The target is 2-hydroxy-3-oxopropionate reductase.

Target sequence: MTEGPVGVVGLGLTGTAISERLLQRGYAVRVWNRTPSKAEPLIERGAEWSDDPGASCERVVISLFSSDAVAEIVARMNATLRPGQYLIDTTTGVPEHSVSMGQRLAARGVNYLDAPISGSSEQIRQGEAVVMVGGEKAAFEACADLWPVLGKRVFHTGRCGSAAKMKLVTNLVLGLNRAALAEGLAFAELIGVDPAEALNVLKDSPASSRTMDTKGHKMITGDYSVQAKLSQHLKDVCMMLEAAKSAGRPLPLTDTHRQLLERAVAAGLGEMDNSSIVEVLRGTTAE

Starting binder: SPDEGLTSEQKLKKHWPAFSEHLIEIVGMTKQRIADLYRDDPDFFFWVLERWVVRYNNGTLEPLD

Structure prediction before any mutation:
């Protein structure tokens, strides 16, 4: 690796996994997080703390909770960003915010790429994630070394914002697959079928999905240790519904899913793994 | 809403103590960097303010990490 250091801003589950993956692949990594103690394990593995990765890194990966958080971090770096840099935003964000951010940064010669990642933090560490990238072709190509580090497959989806849109599409289907599995297992319990046996049959049937491999066991055992927070998926589902409303079309399955997720959050499951939605389906309530 | 009818400048005047505290304590900006943002990119500064005001008024401010 002959490139300069790569900055990583935001050290939640995804940002930490990205940083570990980059370190494993021999990159010099400079990290920042609002809670500095979150950086300590990465520093022990060879990362360097930076108060402002935008000041010293030509390429800065951003991994935050929301598009609003991304805007605040870009505001924080505003004085030190300079022409020729790349901001690679892996946050699952609002597509319109990505377009606006890309235009603002382009006006000052800074490249912005919306690069959401499909995969858990564990899948990122294993190099099994999928990366979708929106932005100028030249900027995408200038970061060609990074995409295989971040994932097994990479798709350049088009202009800035296009990857954020594609992420909503893939995340919609993924979330419905998870909800369908949860209801199927709850239904098995209801009618006297062993849910572990049901899961095995489902995995070998035409109903099979990757979600059964990643979430089925967690639902069976009640192990809701976080791979991806349920509250984060609710936020994503709200973004899907807003996008559909703006385009004049309803998403009836997704709207039902939103209602289930809202009940899960009200029941205290928001900070648990999103597989915990099965608890709402087990606790049958009138709708 | 509590800010209905206010211009962006009026919202800034009204909310400056809480907004500046957020930028300093939560986002981690220095006072100099806040001043630089306002001077060098006022449209972006006000865009950030407007989004913050919505979240502040709704009680939905989120942590950055």
């Amino acid at each position: 690796m002959t490139e300069g250091p790569v900055g990583v801003v935001g050290l939640g589950l995804t940002g930490t996994a990205i940083s570990e993956r980059l370190l494993q692949r021999g990159y010099a990594v400079r990290v920042w997080n609002r809670t500095p103690s979150k950086a300590e394990p990465l520093i022990e593995r060879g990362a360097e703390w930076s108060d402002d990765p935008g000041a010293s890194c030509e390429r800065v990966v951003i991994s935050l909770f929301s598009s609003d958080a991304v805007a605040e971090i870009v505001a924080r770096m505003n004085a030190t960003l300079r022409p020729g840099q790349y901001l690679i935003d892996t946050t699952t964000g609002v597509p319109e915010h990505s377009v606006s951010m890309g235009q603002r940064l382009a006006a000052r010669g800074v490249n912005y790429l919306d690069a959401p990642i499909s995969g858990s933090s564990e899948q990122i560490r294993q190099g099994e994630a999928v990366v979708m990238v929106g932005g100028e072709k030249a900027a995408f190509e200038a970061c060609a070394d990074l995409w295989p580090v971040l994932g097994k497959r990479v798709f350049h989806t088009g202009r800035c914002g296009s990857a954020a849109k594609m992420k909503l599409v893939t995340n919609l289907v993924l979330g419905l697959n998870r909800a369908a599995l949860a209801e199927g297992l709850a239904f098995a319990e209801l009618i006297g079928v062993d849910p572990a046996e049901a899961l095995n049959v489902l995995k070998d049937s035409p109903a099979s999905s990757r979600t059964m491999d990643t979430k089925g066991h967690k639902m069976i055992t009640g192990d809701y240790s976080v791979q991806a927070k349920l509250s984060q998926h609710l936020k994503d589902v709200c973004m899907m519904l807003e996008a559909a409303k703006s385009a004049g079309r309803p998403l009836p399955l997704t709207d039902t899913h939103r209602q289930l997720l809202e009940r899960a959050v009200a029941a205290g499951l928001g900070e648990m793994d999103n597989s915990s939605i099965v608890e709402v389906l087990r606790g049958t309530t009138a709708e | 809403s509590p800010d209905e009818g206010l211009t962006s400048e009026q919202k800034l005047k009204k909310h400056w103590p809480a907004f500046s505290e957020h930028l300093i304590e939560i986002v981690g900006m220095t006072k100099q960097r806040i001043a630089d943002l306002y001077r060098d990119d006022p449209d972006f500064f006000f865009w950030v303010l407007e989004r913050w005001v919505v979240r502040y008024n709704n009680g939905t401010l989120e942590p950055l990490d």

All structures and effects described here are computed predictions, judged at the binding interface rather than measured.

The first step, R33K in the binder's second helix, scores below the starting design, which remains the reference. Arg33 forms a salt bridge with the target's Asp52 and a hydrogen bond to the backbone of its Arg76. Lysine keeps only the bridge, and the binder's Asp65 also loses a hydrogen bond to the target's Thr35. These losses may together account for the drop.

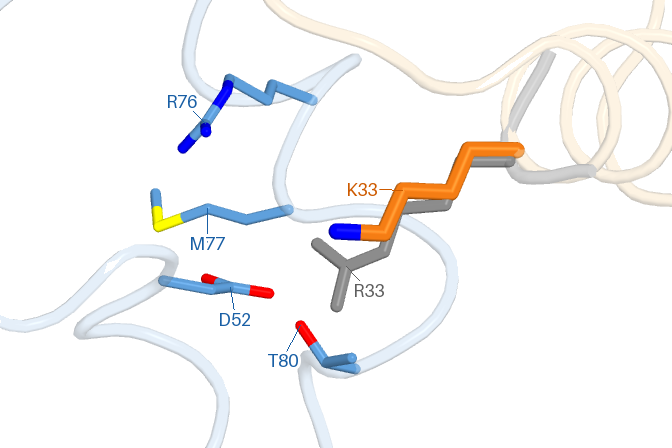
R33K near the target's Asp52 and Arg76, with the old side chain gray, the new one orange and target residues blue. Each close-up shows one of several predicted models, with close polar atoms joined by dashes; the description keeps to bonds found in a majority of the models.

D65E, at the binder's C-terminus, is more likely to bind, by the model, and becomes the reference. Asp65 hydrogen-bonds to the target's Asn33 and Thr35, whereas the longer glutamate only grazes the surface around Asn33, Lys38 and Phe65. The contacts do not explain the gain.

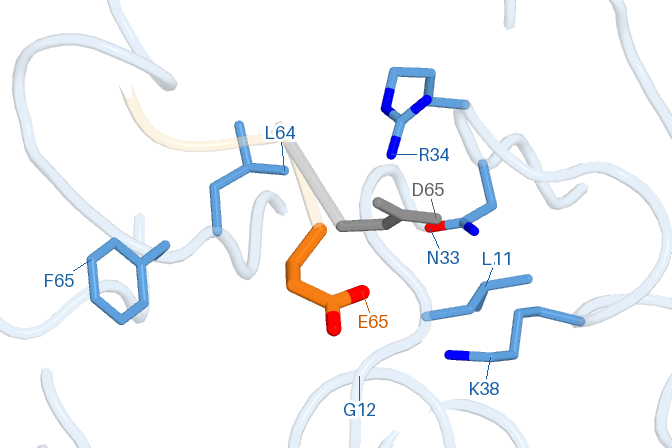
D65E beside the target's Asn33, Arg34, Lys38 and Phe65.

R51K, in the third helix, scores far below the reference. Arg51 lies against the target's Asp68 and His97, with a salt bridge to the first and a hydrogen bond to the second. Lysine hardly reaches either, and new salt bridges from the binder's tail do not compensate. Positive charge alone apparently cannot replace close contact here.

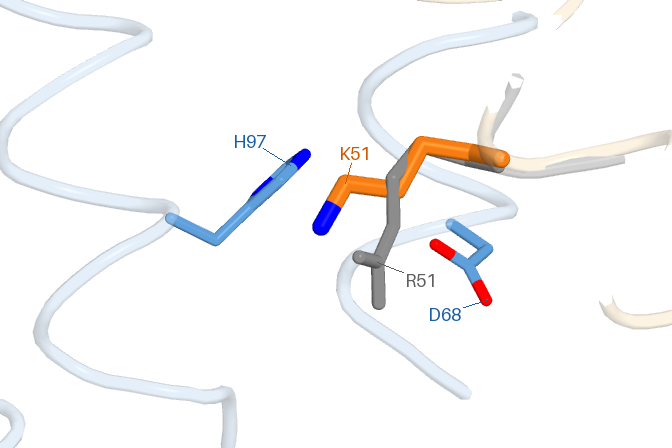
R51K with the target's Asp68 and His97.

With R33E, the score is about level, and the reference stays. Glutamate gives up arginine's links to the target's Asp52 and Arg76 and finds no lasting partner. Gains elsewhere may offset this: the binder's Asp41 and Glu65 pair with the target's Arg104 and Lys38, and its Leu64 makes a backbone hydrogen bond to Arg34.

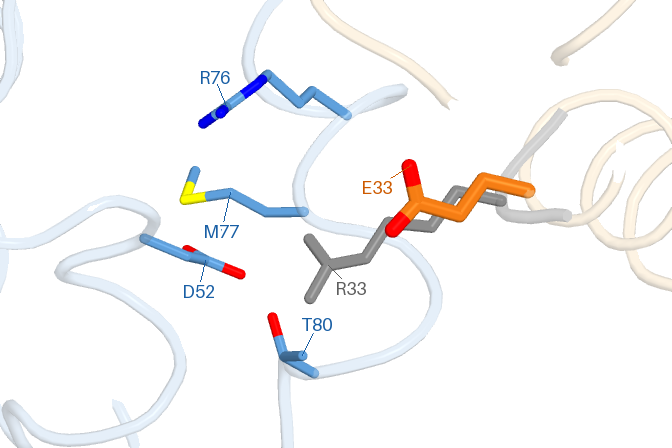
R33E near the target's Asp52 and Arg76.

W47Q, in the third helix, leaves the design far less likely to bind, by the model. Trp47 spreads its ring over the target's Ala71, Ser100, Met101 and Arg104. With glutamine, the binder cannot be placed reliably, which suggests that a smaller, polar side chain cannot cover this broad patch.

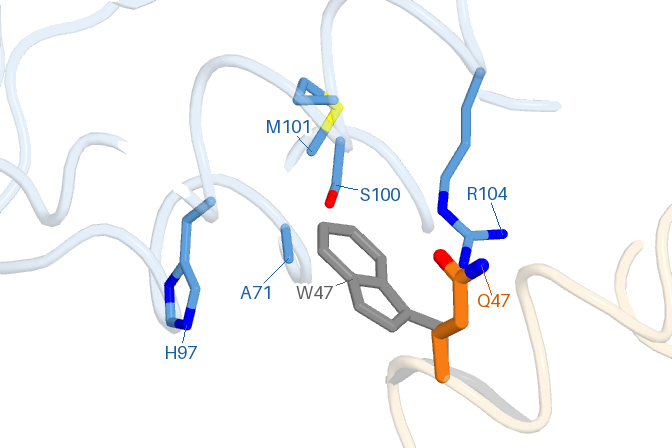
W47Q laid onto the earlier pose, with the target's Ala71, His97, Ser100, Met101 and Arg104.

F44D, a turn earlier in that helix, scores far below the reference. Phe44 nestles among the target's Val74, Ala75, Met101 and Arg104, while the aspartate variant has no trustworthy bound position. Replacing the ring with a charge in mostly nonpolar surroundings is probably costly, even with an arginine nearby.

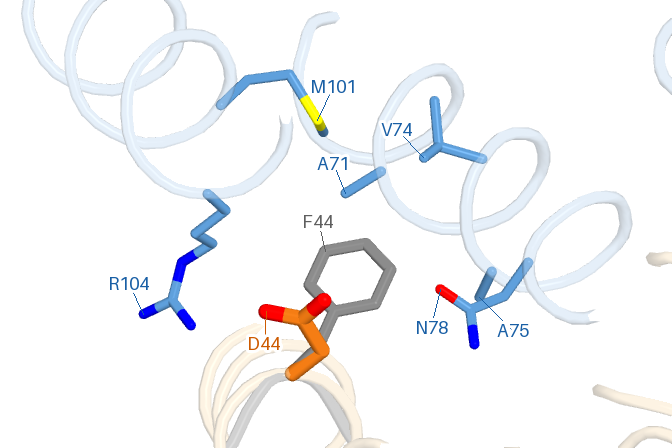
F44D laid onto the earlier pose, with the target's Val74, Ala75, Met101 and Arg104.

R33Q scores above the reference and takes its place. Glutamine's neutral amide keeps the hydrogen bond to the target's Arg76 backbone and drops the salt bridge with Asp52. Since lysine does the opposite and fares worse, the bridge appears to be worth little.

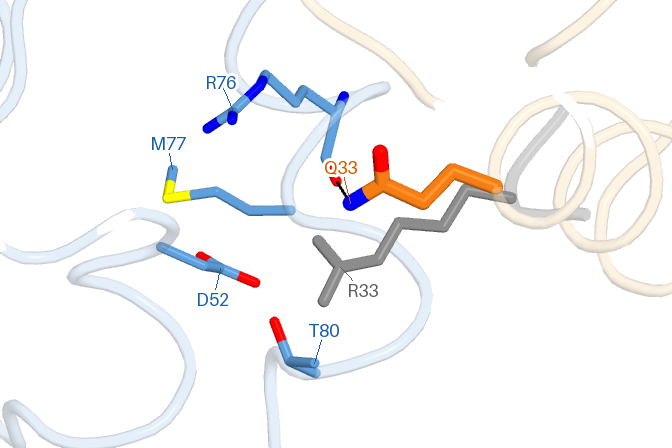
R33Q near the target's Asp52 and Arg76.

I26M, in the first helix, makes no appreciable difference and is not kept. Isoleucine and methionine both rest against the target's Arg34, so either nonpolar shape seems to serve.

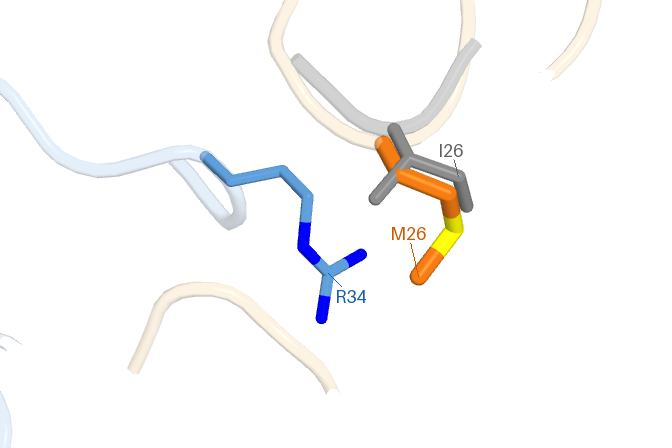
I26M beside the target's Arg34.

The double mutation E25M/V27E, also in the first helix, falls far below the reference. Glu25 only brushes the target's Arg34, but Val27 sits against Glu72 and Arg76 and makes a backbone hydrogen bond to the latter. The variant's placement is too uncertain to show new contacts. Repulsion between Glu27 and the target's Glu72 is plausible, though neither mutation is tested alone.

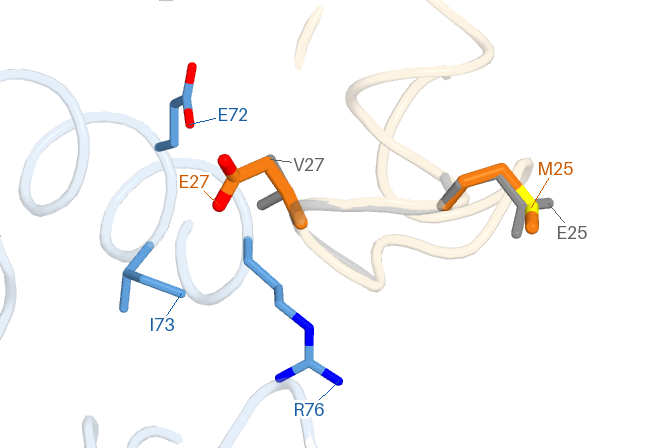
E25M/V27E laid onto the earlier pose, with the target's Glu72, Ile73 and Arg76.

By the model, H22R in the first helix is less likely to bind. His22 both leans on the target's Glu72 and hydrogen-bonds to it. Arginine substitutes a salt bridge, while the binder's Gln33 loses its bond to the Arg76 backbone. Despite added contact at the binder's Trp47, the result suggests that histidine's compact fit matters more than charge pairing.

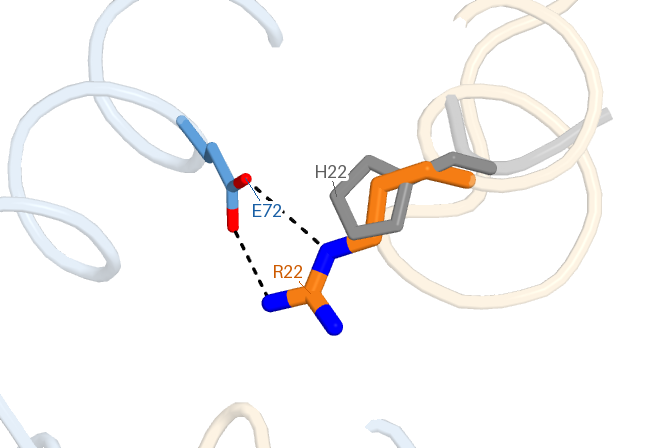
H22R with the target's Glu72.

M29F/R51L scores above the reference, and both mutations are carried forward. In the loop after the first helix, Phe29 covers the target's Ala75 and Arg76, as methionine does. Leu51 gives up the salt bridge to Asp68 but stays against His97, which lysine fails to do.

Elsewhere, the binder's Asp43 gains a backbone hydrogen bond to the target's Arg104, Phe44 reaches Asn78 and Trp47 reaches Ser100. Its Val27, Gly28 and Gln33 lose contacts with Arg76. Closer seating of the third helix may explain the gain, but the credit cannot be divided between the mutations.

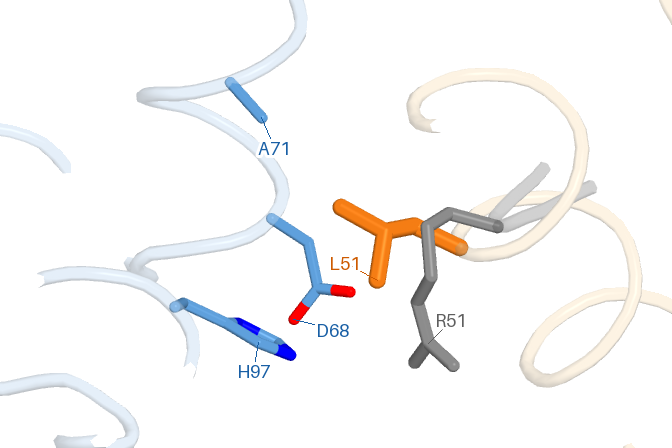
R51L with the target's Asp68, Ala71 and His97.

On this reference, I26M again scores about the same and is set aside. Both side chains now only skim the target's Arg34, as expected of a position at the edge of the interface.

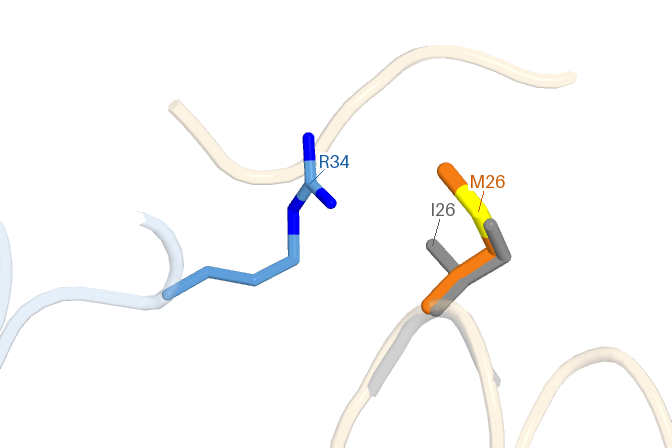
I26M next to the target's Arg34.

V48M, in the third helix, is much less likely to bind, by the model. Val48 lightly touches the target's Ala71, Glu72 and Ala75. Methionine presses against the last two, and the binder's Phe44 loses contact with Asn78. The longer side chain may wedge the helices apart, so added contact need not mean better fit.

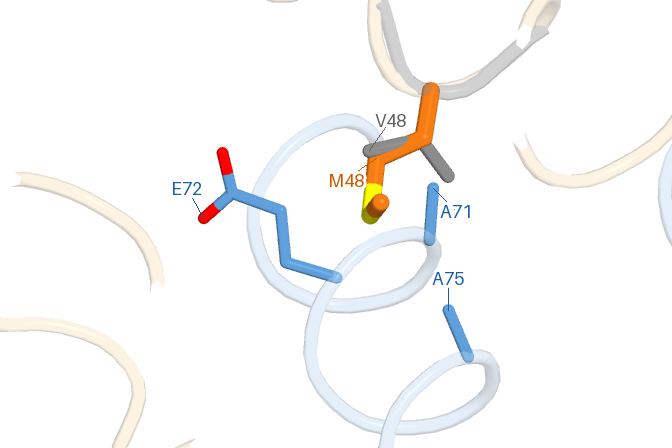
V48M facing the target's Ala71, Glu72 and Ala75.

The reversion E65D leaves the score essentially unchanged, so glutamate stays. In this reference, Glu65 hydrogen-bonds to the target's Thr35 and pairs with its Lys38. Aspartate holds no stable contact, and the binder's Glu62 loses its salt bridge to Lys235. These tail contacts seem to contribute little, and glutamate's earlier advantage may depend on context.

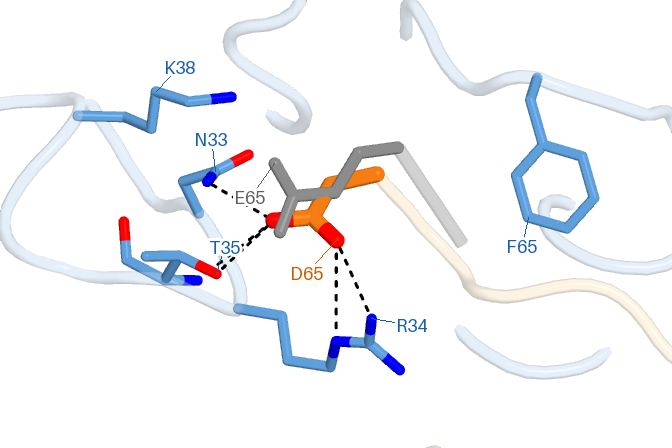
E65D near the target's Asn33, Thr35 and Lys38.

D41N, in the loop before the third helix, scores below the reference. Asp41 scarcely meets the target's Asn78, whereas asparagine hydrogen-bonds to it. However, the binder's Phe44 loses its contact with Asn78, and Asp43 trades its backbone hydrogen bond to the target's Arg104 for a salt bridge. The new bond may come at the expense of the helix's seating.

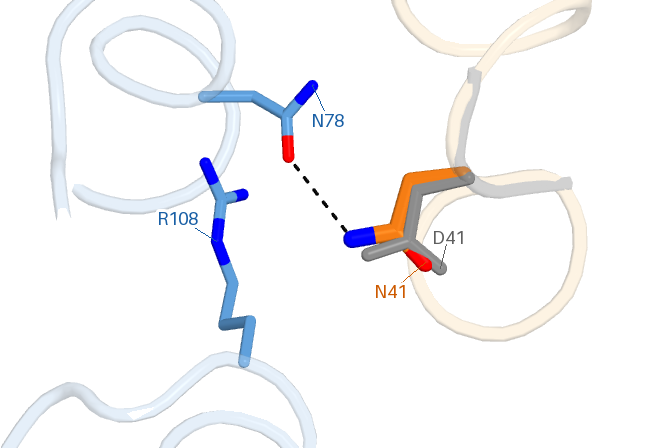
D41N with the target's Asn78 and Arg108.

F29N makes binding less likely, by the model. Asparagine still touches the target's Arg76 but lacks phenylalanine's contact with Ala75. The binder's Val27 and Gly28 regain their hold on Arg76, while its Glu62 loses the bridge to Lys235. A larger nonpolar side chain probably suits this spot because it covers the alanine.

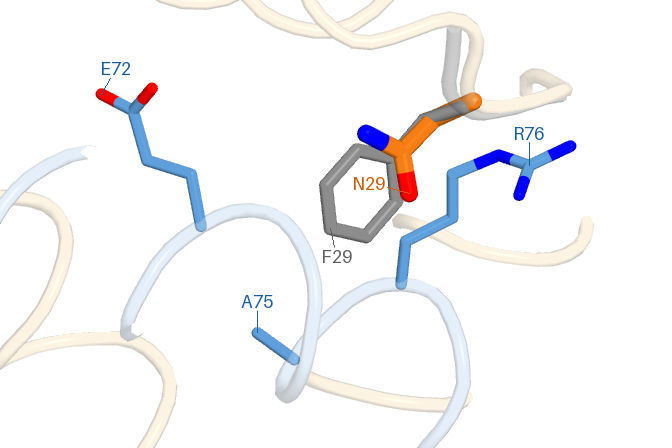
F29N with the target's Glu72, Ala75 and Arg76.

The best design overall carries M29F/R33Q/R51L/D65E. It scores far above the start, with a confidently predicted interface.

Final sequence: SPDEGLTSEQKLKKHWPAFSEHLIEIVGFTKQQIADLYRDDPDFFFWVLELWVVRYNNGTLEPLE

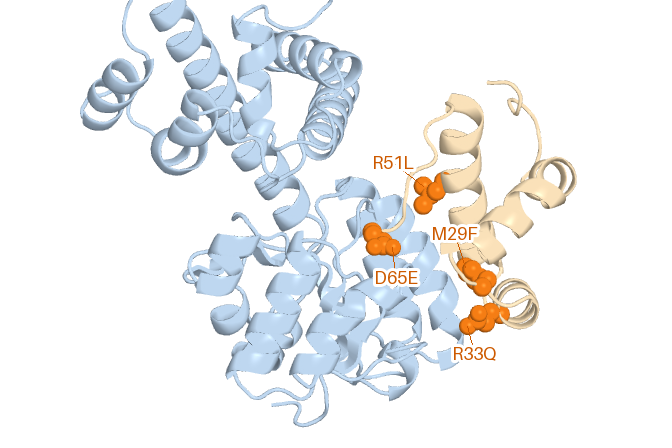
The final complex, with the target pale blue, the binder pale orange and the side chains that differ from the start as orange spheres.

The predictions favor a binder that covers the target's helical surface around Ala71, Val74, Ala75, His97, Met101 and Arg104 with nonpolar side chains. Aromatic Phe44 and Trp47 appear to carry this interface, with Phe29 and Leu37 adding cover over the target's Ala75. Binder position 48 does better with compact valine than with methionine, and position 51 seems to need close contact with the target's His97, which leucine supplies without a charge.

Around this core, the model prefers the binder's His22 against the target's Glu72, neutral glutamine at 33 and aspartate at 41. Val27 is best retained, although the evidence comes from a double mutation. The binder's Arg55 pairs with the target's Asp68 and Glu72 but is untested, while positions 26 and 65 accept conservative changes in the final design.

The predictions argue against small polar or charged residues at 29, 44 and 47, extra length at 48, and lysine at 33 or 51. They also discourage adding a salt bridge or hydrogen bond where it unsettles neighboring contacts.